The starting design was a 63-residue minibinder whose two helices lay against the helices of prefoldin subunit beta from Methanosphaera. The structures and outcomes described here came from computer prediction and were not checked at the bench.

Target sequence: MPQNIQEQLNQFQQVQQQAQSIAMQKQTLTLQINESKKALDELSKTADDQDVYKTAGPLLIKTTKTDSEADLKDSIEMLEIRQKTIEKQEKRITGKLEELQKNLQEAMSQMKQ

Starting design: MSVEELKEALIAVIEKLLAQQSEALKSNGPGSLSKMVKENRHLFKVAQKLFEEIKEKEKEENN

The binder's first helix lay mainly along the target's C-terminal stretch, from Leu97 to Lys112, also reaching across to Ile5, Leu9 and Phe12. The second followed the target's glutamine-rich N-terminal stretch, from Met1 to Gln27. Each mutant was made from the best design so far, called the working design, and compared with it. Edited residues always belong to the binder.

## Mutant 1

The edits, all in the second helix, were Val37 to Ile, Phe44 to Arg and Ile54 to Val. Val37 had touched target Gln16, Gln17 and Gln20, Phe44 had covered target Leu9, Phe12, Gln13 and Gln16, and Ile54 had met target Met1. The result was a large loss in predicted affinity.

Arg44 hydrogen-bonded to target Gln16 but left Leu9 and Phe12, while Ile37 lost target Gln17. A charged side chain was probably a poor replacement for a ring on that hydrophobic patch.

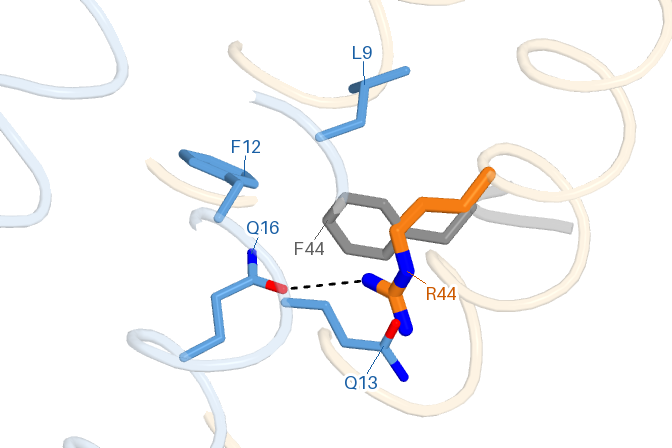
Phe44 to Arg near target Leu9, Phe12, Gln13 and Gln16, with the old side chain gray, the new one orange and target residues blue. Dashes in these pictures mark polar contacts in a single prediction; some don't hold up in repeat predictions, and the text doesn't count them.

## Mutant 2

This mutant combined Ile14 to Leu, Ser22 to Asp and Lys59 to Glu. Ile14 had rested against target Ile5, Leu9 and Met108, Ser22 had hydrogen-bonded to target Gln101, and Lys59 had no lasting contact. The prediction flagged little or no change in affinity.

Leu14 kept target Leu9 and Met108, and Asp22 kept the hydrogen bond, so the chemistry was largely preserved.

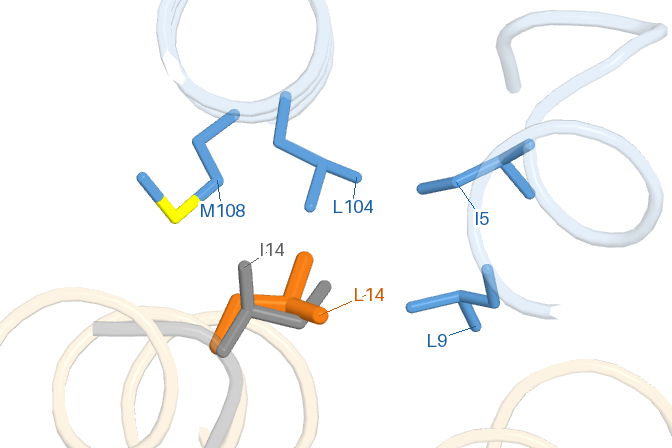
Ile14 to Leu among target Ile5, Leu9, Leu104 and Met108.

## Mutant 3

The edits were Leu10 to Glu and Ser34 to Lys. Leu10 had touched target Met111, and Ser34 had hydrogen-bonded to target Gln20. Together they tended to leave predicted binding alone.

Glu10 touched target Met1 and Met111, and Lys34 lay against target Gln20 without the bond. The methylene groups of these charged side chains may have supplied enough packing.

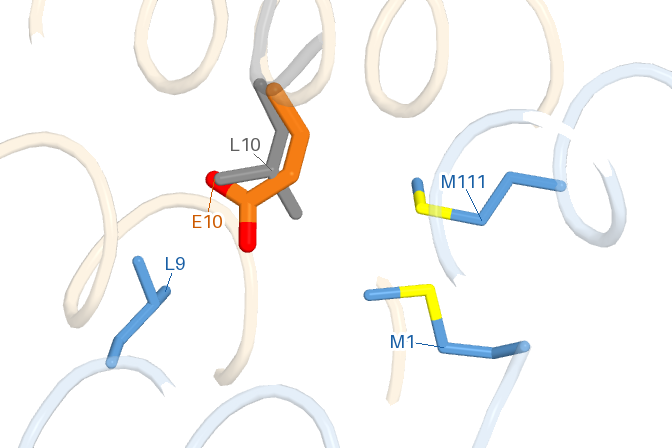
Leu10 to Glu near target Met1, Leu9 and Met111.

## Mutant 4

Here the edits were Glu15 to Ala, Ile54 to Met and Glu58 to Met. Glu15 had touched target Met108 and formed a salt bridge with target Lys112. Ile54 had met target Met1, which Glu58 only grazed. The effect on predicted binding was neutral.

The salt bridge disappeared, and neither new methionine settled on the target. The bridge apparently contributed little, as is common where water competes for the charges.

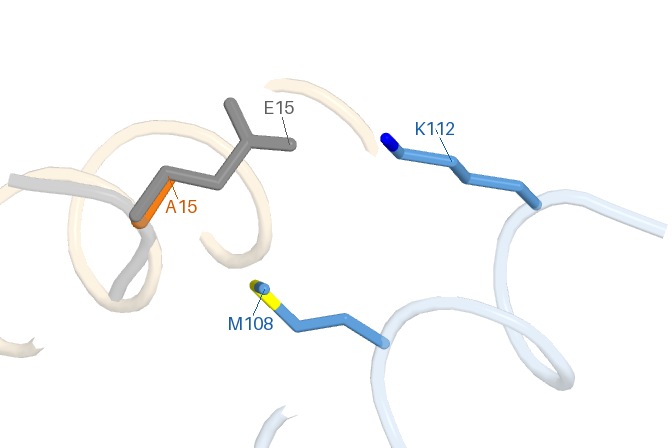
Glu15 to Ala beside target Met108 and Lys112.

## Mutant 5

Phe44 to Ala was paired with Glu58 to Ser. Phe44 had spanned target Leu9, Phe12, Gln13 and Gln16, while Glu58 had brushed target Met1. On predicted binding, the working design held a clear advantage.

Ala44 reached only target Gln13, and Ser58 made no lasting contact. Position 58 had already changed without apparent cost, so the missing ring was the likelier cause.

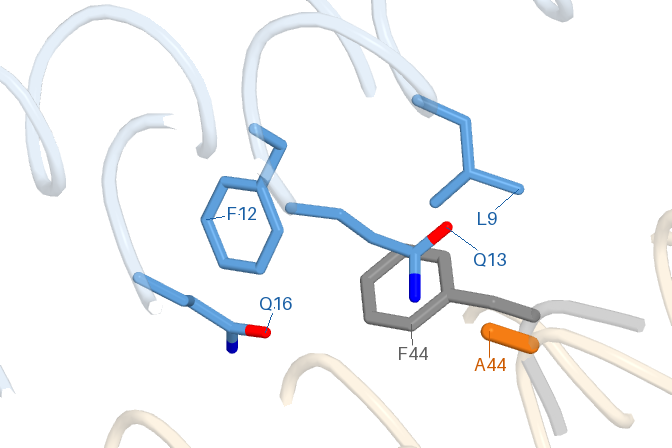
Phe44 to Ala opposite target Leu9, Phe12, Gln13 and Gln16.

## Mutant 6

The edits were Glu15 to Asn, Leu18 to Trp and Val37 to Gln. Glu15 had paired with target Lys112, Leu18 had nestled among target Phe12, Gln101, Leu104 and Gln105, and Val37 had touched target Gln16, Gln17 and Gln20. Predicted affinity fell sharply.

Trp18 hydrogen-bonded to target Gln101 but lost Phe12 and Leu104, perhaps being too bulky to fit between them. Gln37 kept only target Gln20, with a new hydrogen bond. The added bonds seemingly could not replace the lost packing.

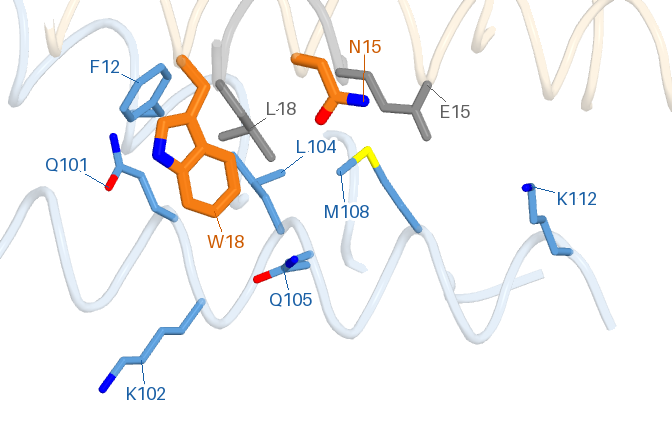
Leu18 to Trp and Glu15 to Asn near target Phe12, Gln101, Leu104, Gln105, Met108 and Lys112.

## Mutant 7

This mutant carried Glu15 to Tyr, Gln21 to Ile and Phe51 to Thr. Glu15 had faced target Met108 and Lys112. Gln21 had touched target Phe12 and hydrogen-bonded to target Gln101 and the Leu97 backbone, and Phe51 had covered target Met1, Ile5 and Gln6. The prediction flagged a large affinity loss.

The binder shifted on the target. Tyr15 hydrogen-bonded to target Lys112, but Ile21 could not make the glutamine's bonds, and the small Thr51 left target Met1 and Ile5. Either loss could have loosened the fit.

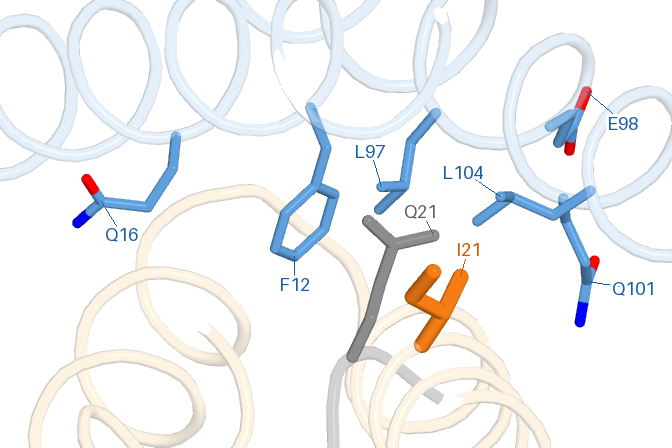
Gln21 to Ile near target Phe12, Gln16, Leu97 and Gln101.

## Mutant 8

The edits were Ile11 to Arg and Phe51 to Lys. Ile11 had leaned on target Met108, Met111 and Lys112, and Phe51 on target Met1, Ile5 and Gln6. The pair tended to worsen predicted binding.

Arg11 kept its neighbors and bonded to the target's Met111 backbone, although binder Glu15 lost its salt bridge. Lys51 bonded to target Gln6 but lost Ile5. Both edits put charge on largely nonpolar surfaces, which may explain the cost.

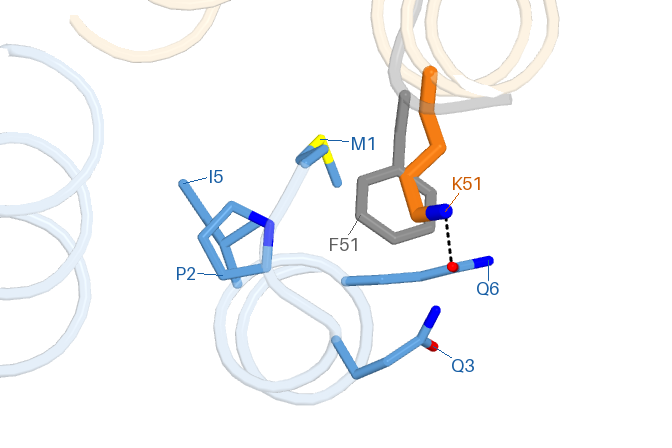
Phe51 to Lys near target Met1, Ile5 and Gln6.

## Mutant 9

Gln21 to Lys came with Glu52 to Ala. Gln21 had engaged target Phe12, Leu97 and Gln101, whereas Glu52 had only skimmed target Gln6. The effect on predicted binding was detrimental.

Lys21 merely grazed target Gln16 and Gln101, and Ala52 had no lasting contact. A neutral amide, able both to donate and to accept hydrogen bonds, probably suited this partly hydrophobic site better than a charge.

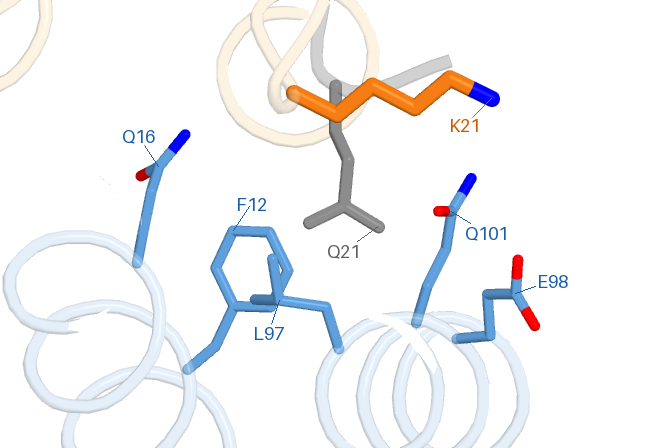
Gln21 to Lys near target Phe12, Gln16, Leu97 and Gln101.

## Mutant 10

The edits were Ile14 to Val, Glu15 to Leu and Ile54 to Val. Ile14 had touched target Ile5, Leu9 and Met108, Glu15 target Met108 and Lys112, and Ile54 target Met1. Mutant and working design tied on predicted binding.

Val14 kept only target Met108, Leu15 lost contact, and Val54 just brushed target Met1. These positions appeared forgiving, which made Val54 an unlikely cause of the loss in mutant 1.

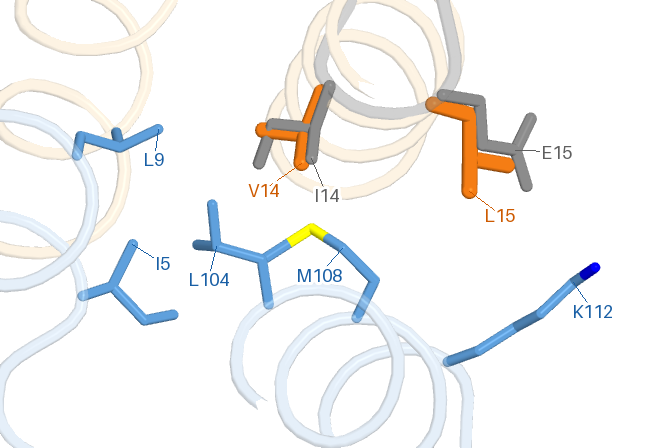
Ile14 to Val and Glu15 to Leu near target Ile5, Leu9, Met108 and Lys112.

## Mutant 11

This mutant combined Lys7 to Arg, Leu17 to Phe and Met36 to Ala. Lys7 had touched target Met1 and Met111, Leu17 had grazed target Leu9 and Phe12, and Met36 had met target Gln16. Predicted affinity stayed about level.

Phe17 settled against target Leu9 and Phe12, while Arg7 and Ala36 lost contact. The gains and losses may have canceled, or all may have been small.

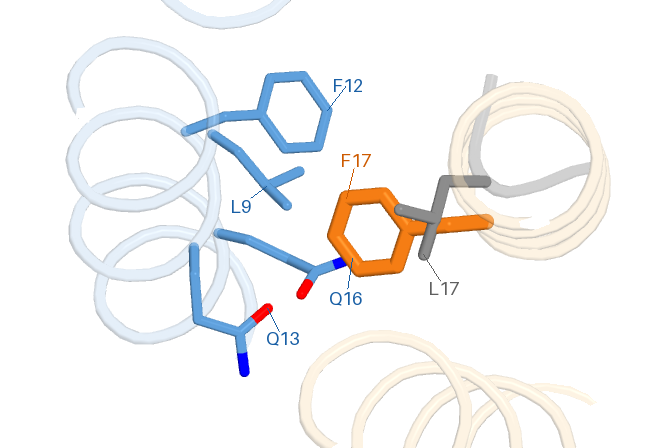
Leu17 to Phe beside target Leu9, Phe12, Gln13 and Gln16.

## Mutant 12

The edits were Pro30 to Val, Ser34 to Lys and Phe51 to Tyr. Pro30 had touched target Gln27, Ser34 had bonded to target Gln20, and Phe51 had covered target Met1, Ile5 and Gln6. The prediction flagged an affinity gain, and this mutant became the working design with all three edits.

Val30 spread onto target Ala23 and Met24 as well as Gln27. Lys34 stayed on target Gln20, and Tyr51 kept the old ring's partners. The wider nonpolar contact at position 30 was a plausible reason, though no mutant isolated it.

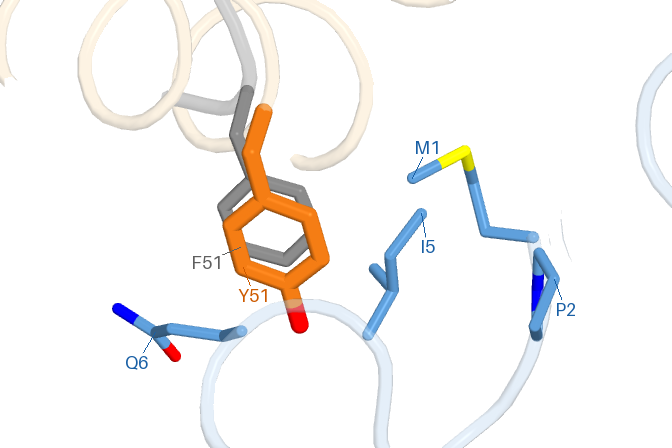
Phe51 to Tyr near target Met1, Pro2, Ile5 and Gln6.

## Mutant 13

Here the edits were Val30 to Ala, Lys34 to Gln and Phe44 to Leu. Val30 had touched target Ala23, Met24 and Gln27, Lys34 target Gln20, and Phe44 target Leu9, Phe12, Gln13 and Gln16. The combination tended to weaken predicted binding.

Ala30 lost target Met24, Gln34 stayed on target Gln20, and Leu44 reached only target Gln13. Hydrophobicity alone seemed insufficient at position 44, where leucine lacked a ring's breadth.

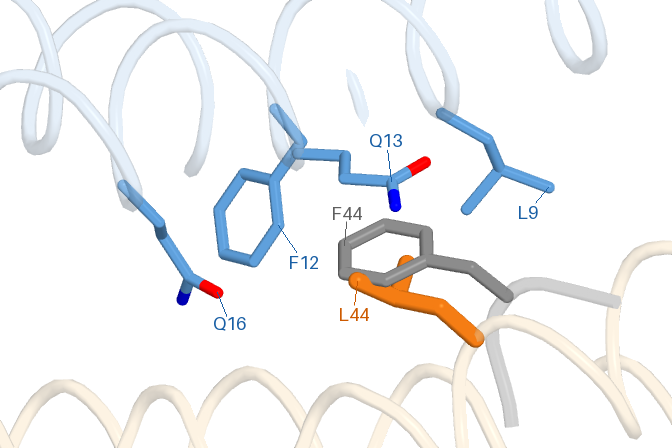
Phe44 to Leu opposite target Leu9, Phe12, Gln13 and Gln16.

## Mutant 14

The edits were Leu17 to Ile, Gln21 to Lys and Val30 back to Pro. Leu17 had brushed target Leu9, Phe12 and Gln16. Gln21 had touched target Phe12 and Leu97 and bonded to Gln101, and Val30 had covered target Ala23, Met24 and Gln27. The effect on predicted binding was unfavorable.

Ile17 rested on target Phe12, and this time Lys21 kept the glutamine's contacts. Pro30 retained only target Gln27. That lost packing, or the charge at position 21, may have been responsible.

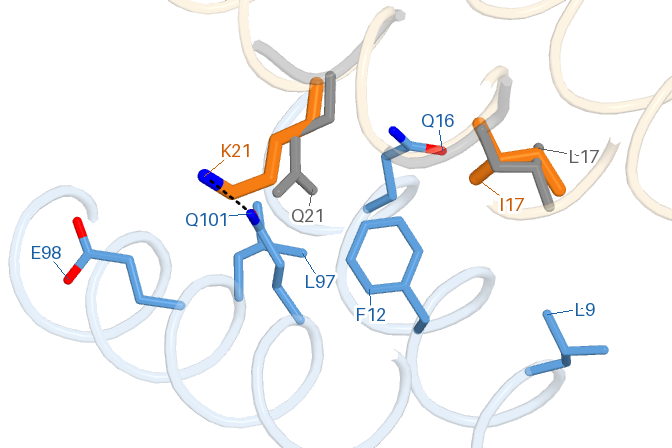
Gln21 to Lys and Leu17 to Ile near target Leu9, Phe12, Leu97 and Gln101.

## Mutant 15

Leu17 to Ile was paired with Gln20 to His. Leu17 had lightly touched target Leu9, Phe12 and Gln16, and the binder's own Gln20 had no lasting contact. On predicted binding the advantage went to the mutant, which became the working design with both edits.

Ile17 sat firmly on target Phe12, while His20 stayed clear of the target. Binder Leu18 regained target Gln105, and binder Gln48 reached target Leu9. Snugger packing may have helped, but Ile17 also appeared in mutant 14 and Phe17 had brought no evident gain, so the contacts explained this only partly.

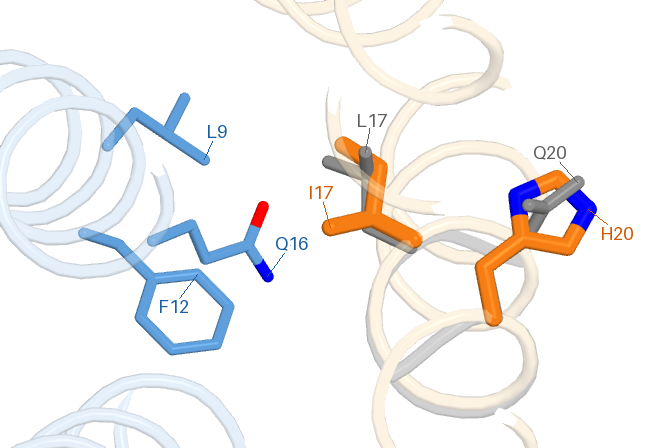
Leu17 to Ile and Gln20 to His, with target Leu9, Phe12 and Gln16.

## Mutant 16

The edits were Glu15 to Met and Phe44 to Tyr. Glu15 had touched target Met108, and Phe44 had covered target Leu9, Phe12, Gln13 and Gln16. Predicted affinity came out about equal.

Met15 stayed on target Met108. Tyr44 kept target Leu9, Phe12 and Gln13 and added hydrogen bonds to Gln16 and the Gln13 backbone. The retained ring probably preserved the fit, while the new bonds brought no evident benefit.

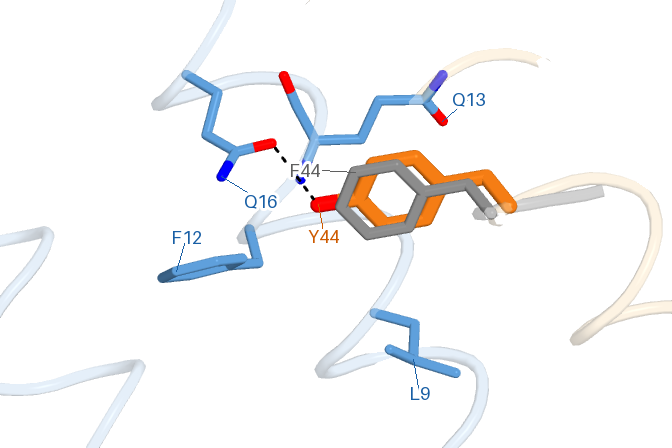
Phe44 to Tyr against target Leu9, Phe12, Gln13 and Gln16.

## Mutant 17

This mutant carried Glu15 to Gln, Leu18 to Met and Glu58 to Gln. Glu15 had touched target Met108, Leu18 had met target Phe12, Gln101 and Gln105, and Glu58 had grazed target Met1. The prediction flagged essentially unchanged affinity.

Met18 gave up target Phe12 but gained Leu104 and Met108, and the new glutamines made little or no contact. Unlike tryptophan, flexible methionine seemed able to find replacement nonpolar partners.

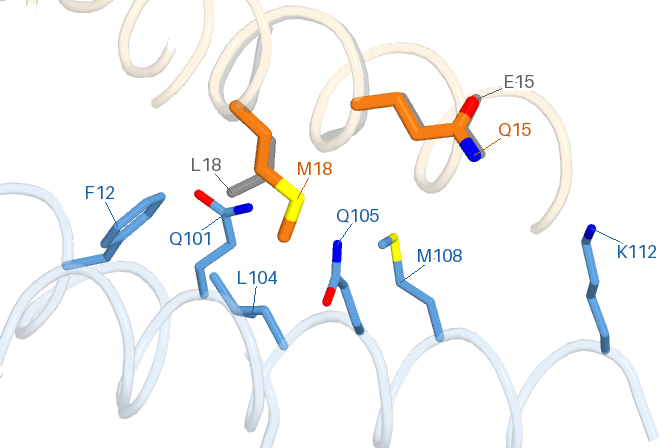
Leu18 to Met and Glu15 to Gln near target Phe12, Gln101, Leu104, Gln105 and Met108.

## The final design and what the target wanted

The best design overall was mutant 15, which carried Leu17 to Ile, Gln20 to His, Pro30 to Val, Ser34 to Lys and Phe51 to Tyr. It was predicted to bind better than the starting design, with a confidently modelled interface.

Final design: MSVEELKEALIAVIEKILAHQSEALKSNGVGSLKKMVKENRHLFKVAQKLYEEIKEKEKEENN

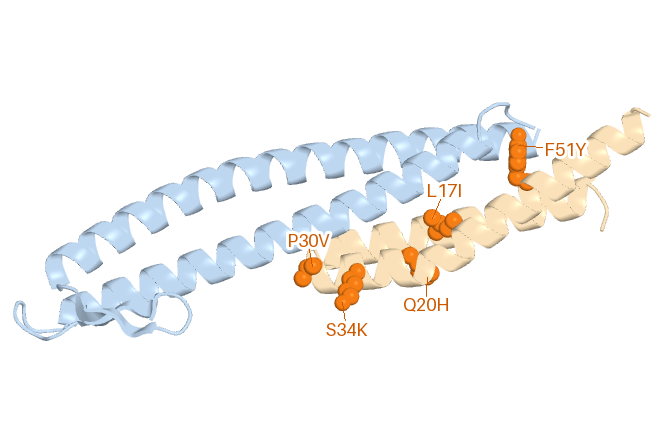
The whole final complex, with the target pale blue, the binder pale orange and side chains that differ from the start as orange spheres.

Because edits came in groups, preferences at single positions remained inferences. The predictions favored an aromatic ring, Phe or Tyr, at binder position 44 over target Leu9 and Phe12, and another at 51 over target Met1 and Ile5. They also favored Leu or Met at 18 and Gln at 21, facing target Gln101. Ile11 on the target's C-terminal methionines, Ile17 on target Phe12, Val30 on target Ala23 and Met24, and Val37 on the target's glutamines completed the preferred packing. Binder positions 10, 14, 15, 54 and 58 tolerated change, and the salt bridge to target Lys112 appeared dispensable.

The predictions argued against removing either ring, placing tryptophan at 18, replacing Gln21, or putting charge at 11, 44 or 51. Above all, they disfavored trading nonpolar packing for extra hydrogen bonds, even on this glutamine-rich target.